Mutational analysis of a nanobody modelled against an AraC-type helix-turn-helix protein

The starting design was a 122-residue nanobody set against a largely helical surface of a bacterial AraC-type helix-turn-helix domain protein.

Target sequence: MSASSFHKHFRAVTSLSPLQFQKQLRLIEARRLMLAAGNTASSAAFAVGYESVPQFTREYRRMFGLPPARDMEAAKEKVRAAA

Starting nanobody: QVQLQESGGGLVQAGGSLRLSCAASGNISNIVMMGWYRQAPGKEREFVAGILSDGGTFYADSVKGRFTISRDNAKNTVYLQMNSLKPEDTAVYYCAVIRRISSSPLDFNVYWGQGTQVTVSS

Co-folded model of the target and the binder:
């Protein structure tokens, strides 16, 4: 076992890095804003703390598999198919 | 707070399948996401799969096409169907629940299960 400070060991035992987890939470919240509140991709990105819409779009696509506009189309299609 | 009960781990041959489940109880209001993370020895915990309150699902690239997350809303239970398992899928799998605690943006609590071991032998 590699030697590490108490804080580093505690973090390795308990969870993800805080920064990685915060990115997931921001993207989850942005998706909700677009679906529920009608936000554009840029206004959702800004609301959750992104300064760059291109960066938001890349990270969104990495997480959800689609860029924001395509993901919103797919979500609306699922709602129509279930109705 | 939120209690998480995980089950379904075990030992399986490469190419095999397992199904994990995680039941959430306690204060289960305002759940925004339920999902799975995993941690192999000596590595950081990594995301595997998540399902959002609107039914949207998302996966880590390494498991896409092989793993399927689903949820029974009546039981607040999330499932992870793991097919075509590989030795590199060996890890402790943790259930996670993300709950919104206020109307403020990004005001979430995260709850973790105890973990269940999945071992995939070659």
């Amino acid at each position: 076992m590699s030697a590490s400070s108490f804080h580093k060991h505690f973090r390795a035992v308990t969870s993800l890095s805080p920064l990685q987890f915060q990115k997931q939470l921001r993207l989850i919240e942005a998706r909700r804003l677009m679906l529920a509140a009608g936000n554009t991709a840029s206004s959702a990105a800004f609301a959750v703390g992104y300064e760059s819409v291109p960066q938001f779009t890349r990270e969104y696509r990495r997480m959800f598999g689609l860029p924001p506009a395509r993901d919103m189309e797919a979500a609306k299609e699922k709602v129509r198919a279930a109705a | 707070q939120v209690q998480l009960q995980e089950s379904g781990g075990g030992l399986v041959q490469a190419g095999g399948s397992l199904r994990l489940s995680c039941a959430a109880s306690g204060n289960i209001s305002n759940i925004v996401m339920m999902g799975w993370y995993r941690q192999a020895p000596g590595k950081e915990r990594e995301f595997v799969a998540g399902i959002l309150s609107d039914g949207g699902t998302f996966y880590a690239d390494s498991v896409k096409g092989r793993f399927t997350i689903s949820r029974d809303n009546a039981k607040n239970t999330v499932y992870l169907q793991m097919n075509s398992l590989k030795p590199e899928d060996t890890a402790v799998y943790y259930c996670a629940v993300i709950r919104r605690i206020s109307s403020s943006p990004l005001d979430f609590n995260v709850y973790w299960g105890q973990g269940t071991q999945v071992t995939v032998s070659s």

Both chains are numbered sequentially, without an antibody numbering scheme. All structures were computed, and every effect described reflects a model's assessment of the interface, not a measurement.

The nanobody's CDR3 lay along the target helix bearing F21, L25, R26 and E29, with its R100 forming a salt bridge to E29. CDR2 met target I28, R31, M63 and F64, including a salt bridge from D54 to R31, while M33 of CDR1 rested on I28. The framework covered target L16, F21 and Q24. Each mutant was made from, and compared with, the best design up to that point, termed the parent.

1. F58Y and F108Y added hydroxyls to a CDR2 ring lying on target M63 and F64 and a CDR3 ring lying on L25 and E29. The modelled interface improved, and this mutant became the parent. Both rings kept their partners, and Y108 also hydrogen-bonded to E29. That bond was a plausible source of the gain, although the two mutations were not separated.

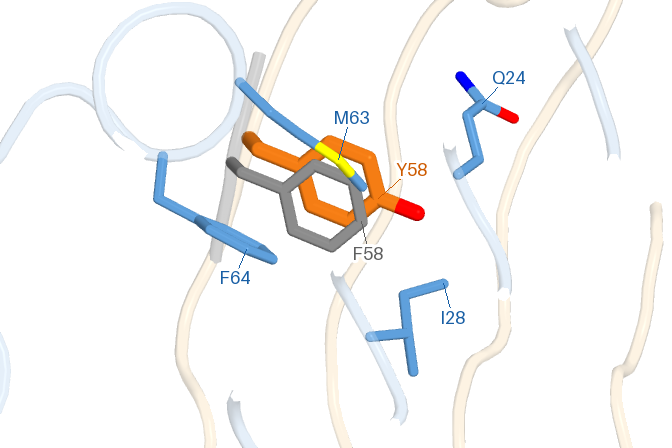
F58Y near target Q24, I28, M63 and F64, with the old side chain gray, the new one orange and target residues blue. In every panel, a dashed line is a polar contact in that particular model; a bond that most other predictions lack is treated as absent in the text.

2. L52F and L106W enlarged two leucines, one in CDR2 against target I28, R31 and F64, the other in CDR3 against R26 and E29. The pair was predicted to destabilize the complex severely. No reliable pose emerged; either larger ring might have crowded the helix.

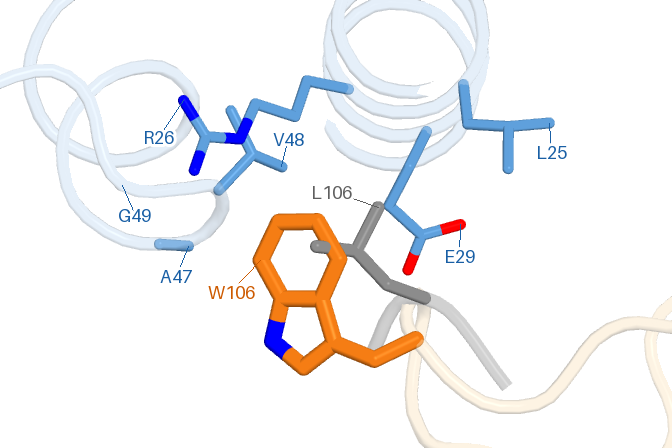
L106W superimposed on the parent's pose, near target L25, R26 and E29.

3. Y58N removed the ring covering target M63 and F64, while I98L altered the branching of a CDR3 residue contacting F21 and L25. Predicted affinity was far lower. The model could not place the nanobody with confidence, and this mutant alone could not show which mutation was responsible.

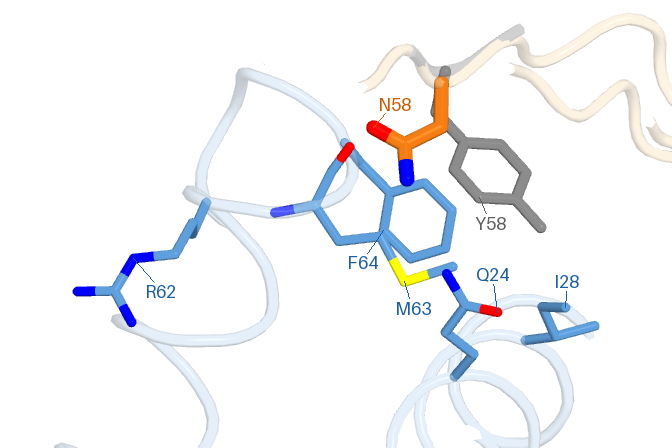
Y58N overlaid on the parent's pose, with target I28, M63 and F64.

4. P105V replaced a CDR3 proline that only grazed target E29. Predicted binding was essentially unchanged, and the parent was retained. Valine lay more fully against E29, and the backbone of neighbouring L106 gained a hydrogen bond to that glutamate, but these additions brought no evident benefit.

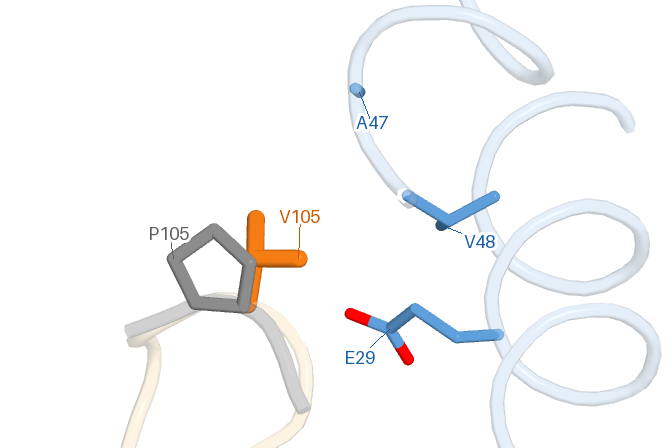
P105V beside target E29, A47 and V48.

5. G56P restricted a CDR2 glycine at the margin of target R31, and I98R introduced a charge where isoleucine had met F21 and L25. The modelled interface deteriorated sharply, leaving no dependable pose. Burying arginine among nonpolar groups could have been costly, as could stiffening the loop.

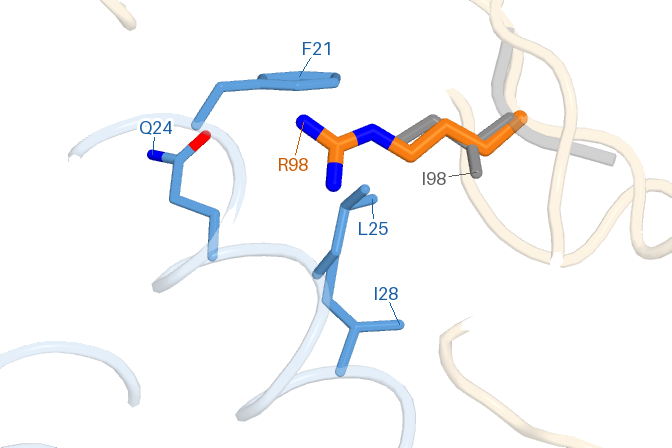
I98R placed in the parent's pose, among target F21, Q24, L25 and I28.

6. R100W and Y108W put two tryptophans into CDR3. In this parent, R100 lay against the like-charged target R32, while Y108 covered L25 and hydrogen-bonded to E29. Predicted binding was greatly reduced. No arrangement was modelled confidently, so the effects of added bulk and lost polar groups could not be distinguished.

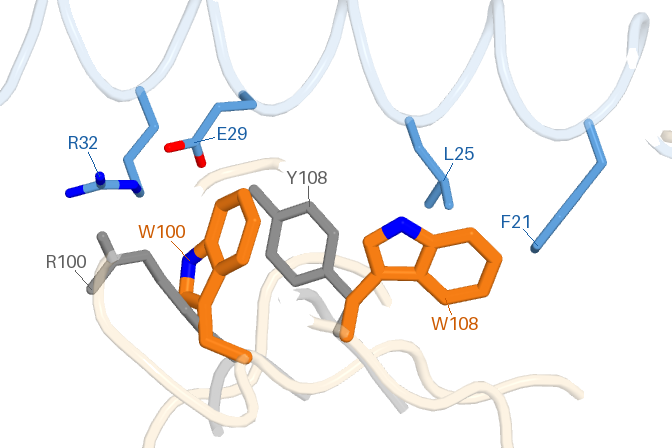
R100W and Y108W superimposed on the parent's pose, with target F21, L25, E29 and R32.

7. P105G removed the proline ring that brushed target E29. Predicted affinity was lower. Glycine made similarly little contact, and a salt bridge appeared elsewhere, between nanobody D61 and target R62. The contacts did not explain the decline, which may have reflected a more flexible CDR3.

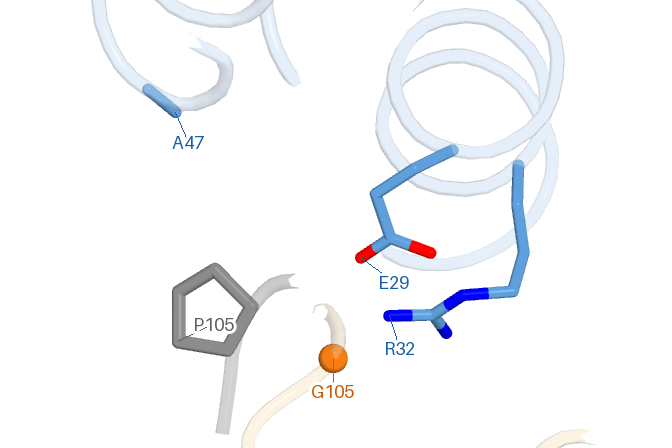
P105G near target E29, R32 and A47.

8. Y58N, now on its own, exchanged the aromatic cover of target M63 and F64 for a small amide. It was predicted to destabilize the complex greatly, and no credible pose was found. This mutation was thus sufficient to account for mutant 3. Since phenylalanine and tyrosine had both been accommodated, the nonpolar patch probably needed a ring's broad face.

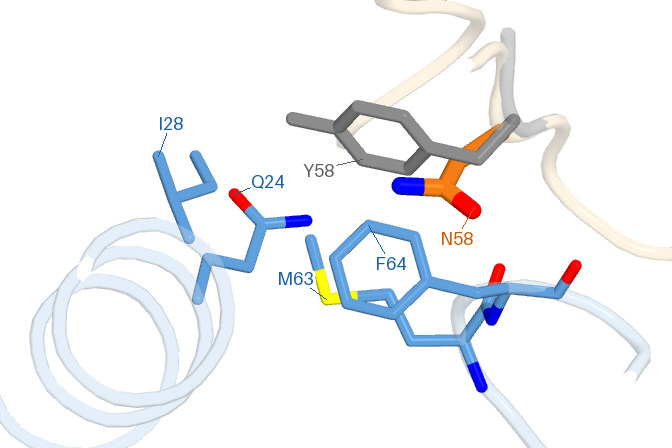
Y58N alone, overlaid on the parent's pose near target Q24, I28, M63 and F64.

9. M33I shortened and branched the CDR1 residue resting on target I28, and I98S placed a small polar group where isoleucine had met F21 and L25. Predicted binding fell steeply, and the pose became uncertain. Lost hydrophobic packing was a likely cause, but neither mutation was tested alone.

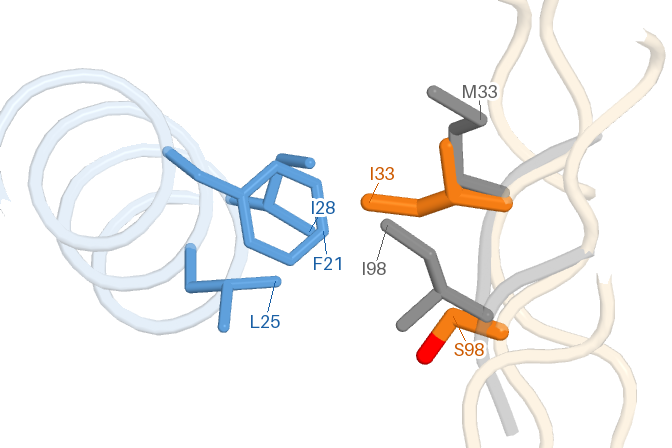
M33I and I98S superimposed on the parent's pose, with target F21, L25 and I28.

10. G56F placed a ring on the CDR2 glycine that had scarcely reached target R31. The modelled interface improved markedly, making this the new parent. F56 packed against R31, F64 and the loop residue L66, apparently covering nonpolar surface that glycine had left open. The gain came despite lost contacts from nanobody F47 to target Q24 and from nanobody D54 to target L35.

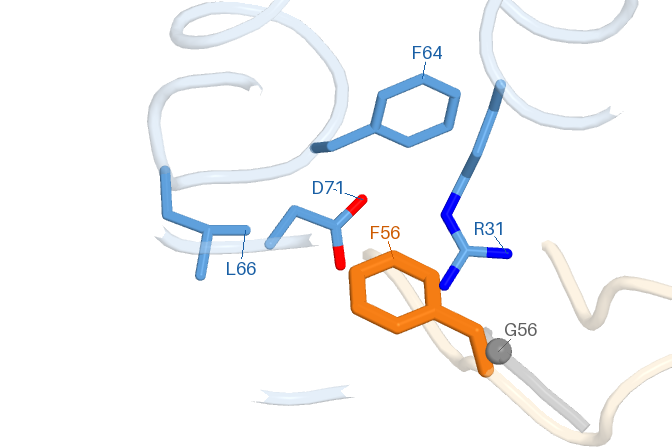
G56F among target R31, F64, L66 and D71.

11. Y108G deleted the CDR3 side chain that lay on target L25 and E29 and hydrogen-bonded to the latter. Predicted affinity dropped substantially. Glycine kept only marginal contact with L25, the nanobody shifted, and its L106 left E29. A restored salt bridge from R100 to E29 did not compensate, suggesting that the ring had anchored CDR3 on the helix.

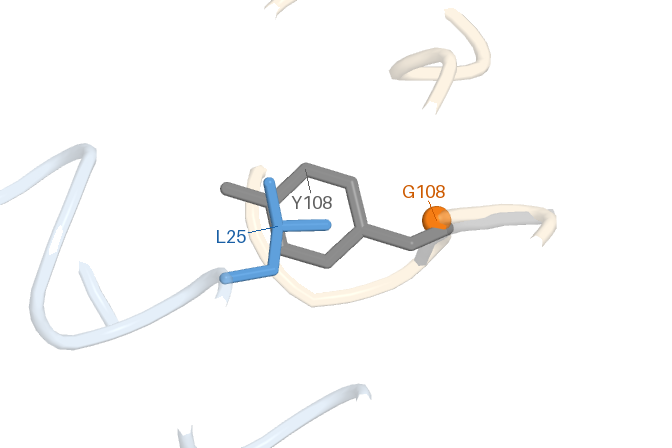
Y108G near target L25, with the parent overlaid on the mutant's pose.

12. R100F substituted a neutral ring for the CDR3 arginine lying against target R32. Predicted binding was strongly reduced. F100 settled on L25 and E29, while nanobody L106 lost R26 and E29, and Y108 lost its packing on E29. New contacts from nanobody Q39 to target S15 and from P105 to E29 did not offset this. The ring seemed to compete with its own neighbours for the helix.

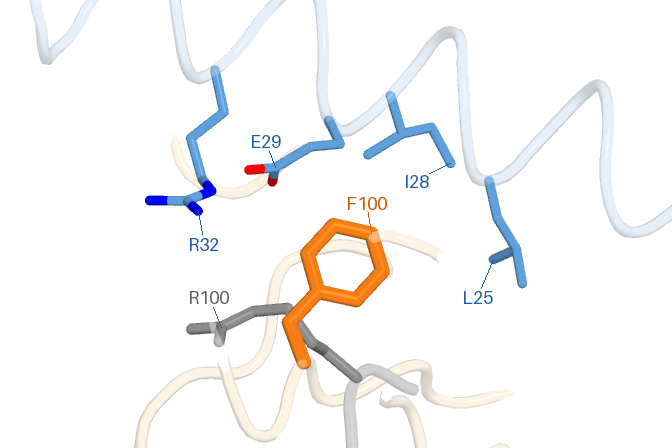
R100F with target L25, I28, E29 and R32.

13. P105I introduced a larger branched side chain at the proline skirting target E29. It was predicted to stabilize the complex and was carried forward. I105 packed on E29 and L33, and the L106 backbone hydrogen-bonded to E29. In the framework, Q39 bonded to target S15 and R45 reached T14. Valine had produced the same backbone bond without benefit, so the extra reach to L33 was the likelier explanation.

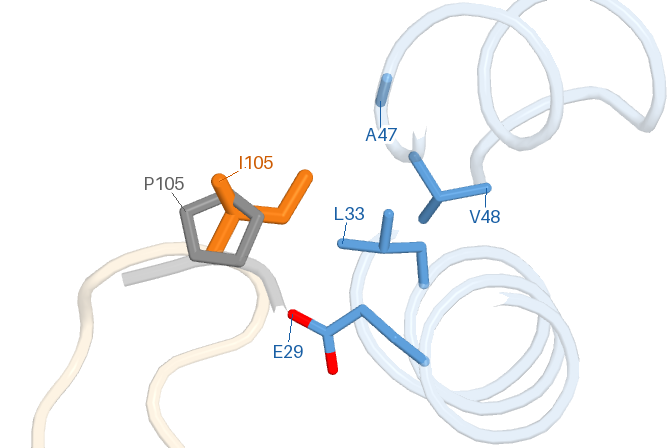
P105I beside target E29, L33, A47 and V48.

14. R100H placed a shorter, largely neutral side chain at the arginine adjoining target R32. The modelled interface deteriorated considerably. Histidine hardly met E29, and the hydrogen bonds from nanobody Q39 to S15 and from L106 to E29 disappeared. Together with R100F, this suggested that arginine's length, flexibility or charge near E29 outweighed any repulsion from R32.

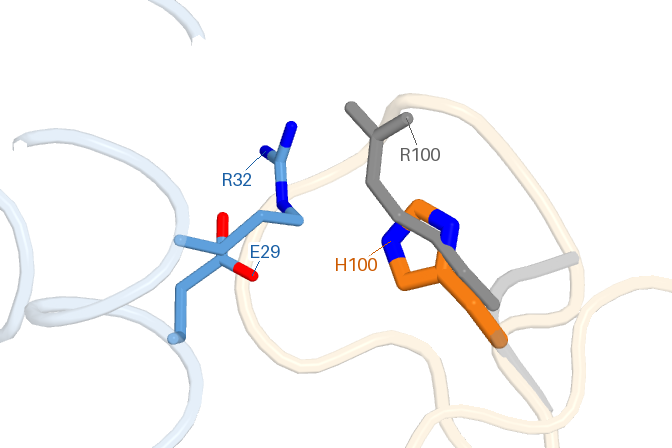
R100H near target E29 and R32.

15. F56G reverted the CDR2 ring that lay on target R31, F64 and L66. Predicted affinity was much lower. Only a glancing contact with R31 remained; nanobody F47 regained target Q24, while R45 lost T14. The reversal supported the importance of the ring seen in mutant 10.

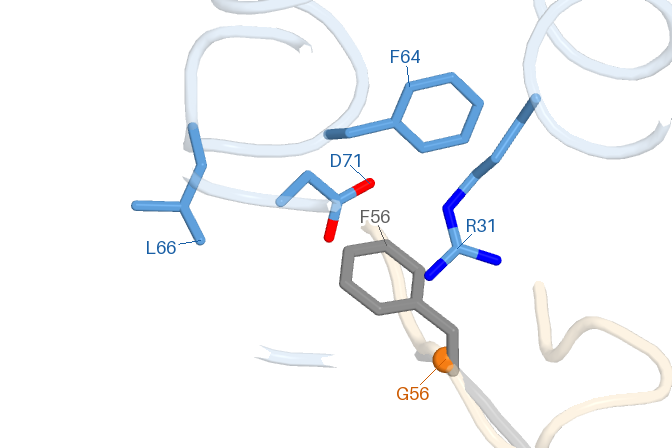
F56G with target R31, F64, L66 and D71.

16. F56Y added a hydroxyl to the same ring against target R31, F64 and L66. Predicted binding was reduced, though less than with glycine. Tyrosine retained R31 and F64 and hydrogen-bonded to the F64 backbone, but no longer touched L66. The polar bond apparently did not repay the lost hydrophobic contact.

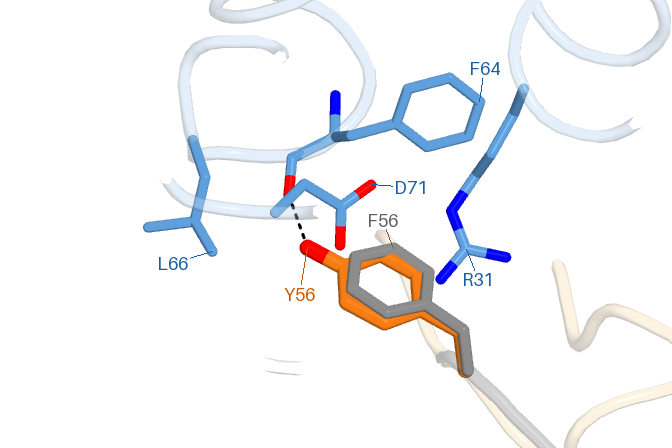
F56Y among target R31, F64, L66 and D71.

The best design overall was mutant 13, carrying G56F, F58Y, P105I and F108Y. Its interface was modelled with confidence, and its predicted binding was greatly improved over the start.

Final nanobody: QVQLQESGGGLVQAGGSLRLSCAASGNISNIVMMGWYRQAPGKEREFVAGILSDGFTYYADSVKGRFTISRDNAKNTVYLQMNSLKPEDTAVYYCAVIRRISSSILDYNVYWGQGTQVTVSS

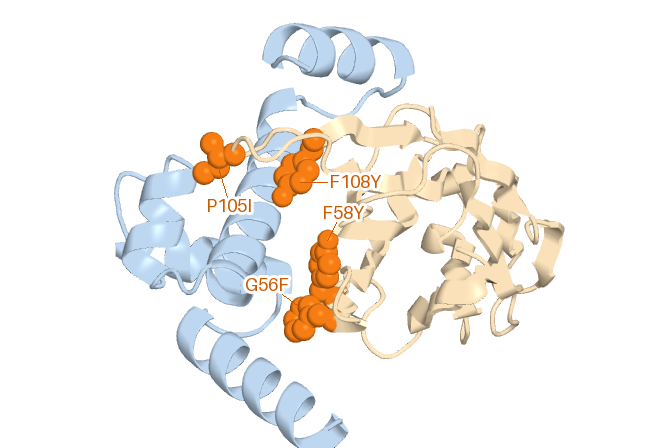
The whole final complex, with the target pale blue, the nanobody pale orange and side chains differing from the start as orange spheres.

The predictions favored a binder that covered two neighbouring regions of this target. Around target R31, M63, F64 and L66, they favored aromatic side chains in CDR2: phenylalanine at 56, ahead of tyrosine and far ahead of glycine, and a ring at 58 rather than asparagine. Along the helix from target L25 to L33, they favored three CDR3 residues: tyrosine at 108, able both to pack and to bond to E29; isoleucine at 105, long enough to reach L33; and arginine at 100, despite the nearby target R32.

Nanobody M33, L52, I98 and L106 supplied aliphatic packing along the same helix. They were changed only in double mutants, all with much lower predicted affinity, so retaining them was the cautious choice, although their individual requirements remained unresolved. The framework contacts with target T14, S15, L16, F21 and Q24 were not probed by mutation. The changes most clearly disfavored were removing the rings at 56, 58 or 108, putting a ring at 100 and placing glycine at 105. An added hydrogen bond or salt bridge did not make up for lost packing in these models.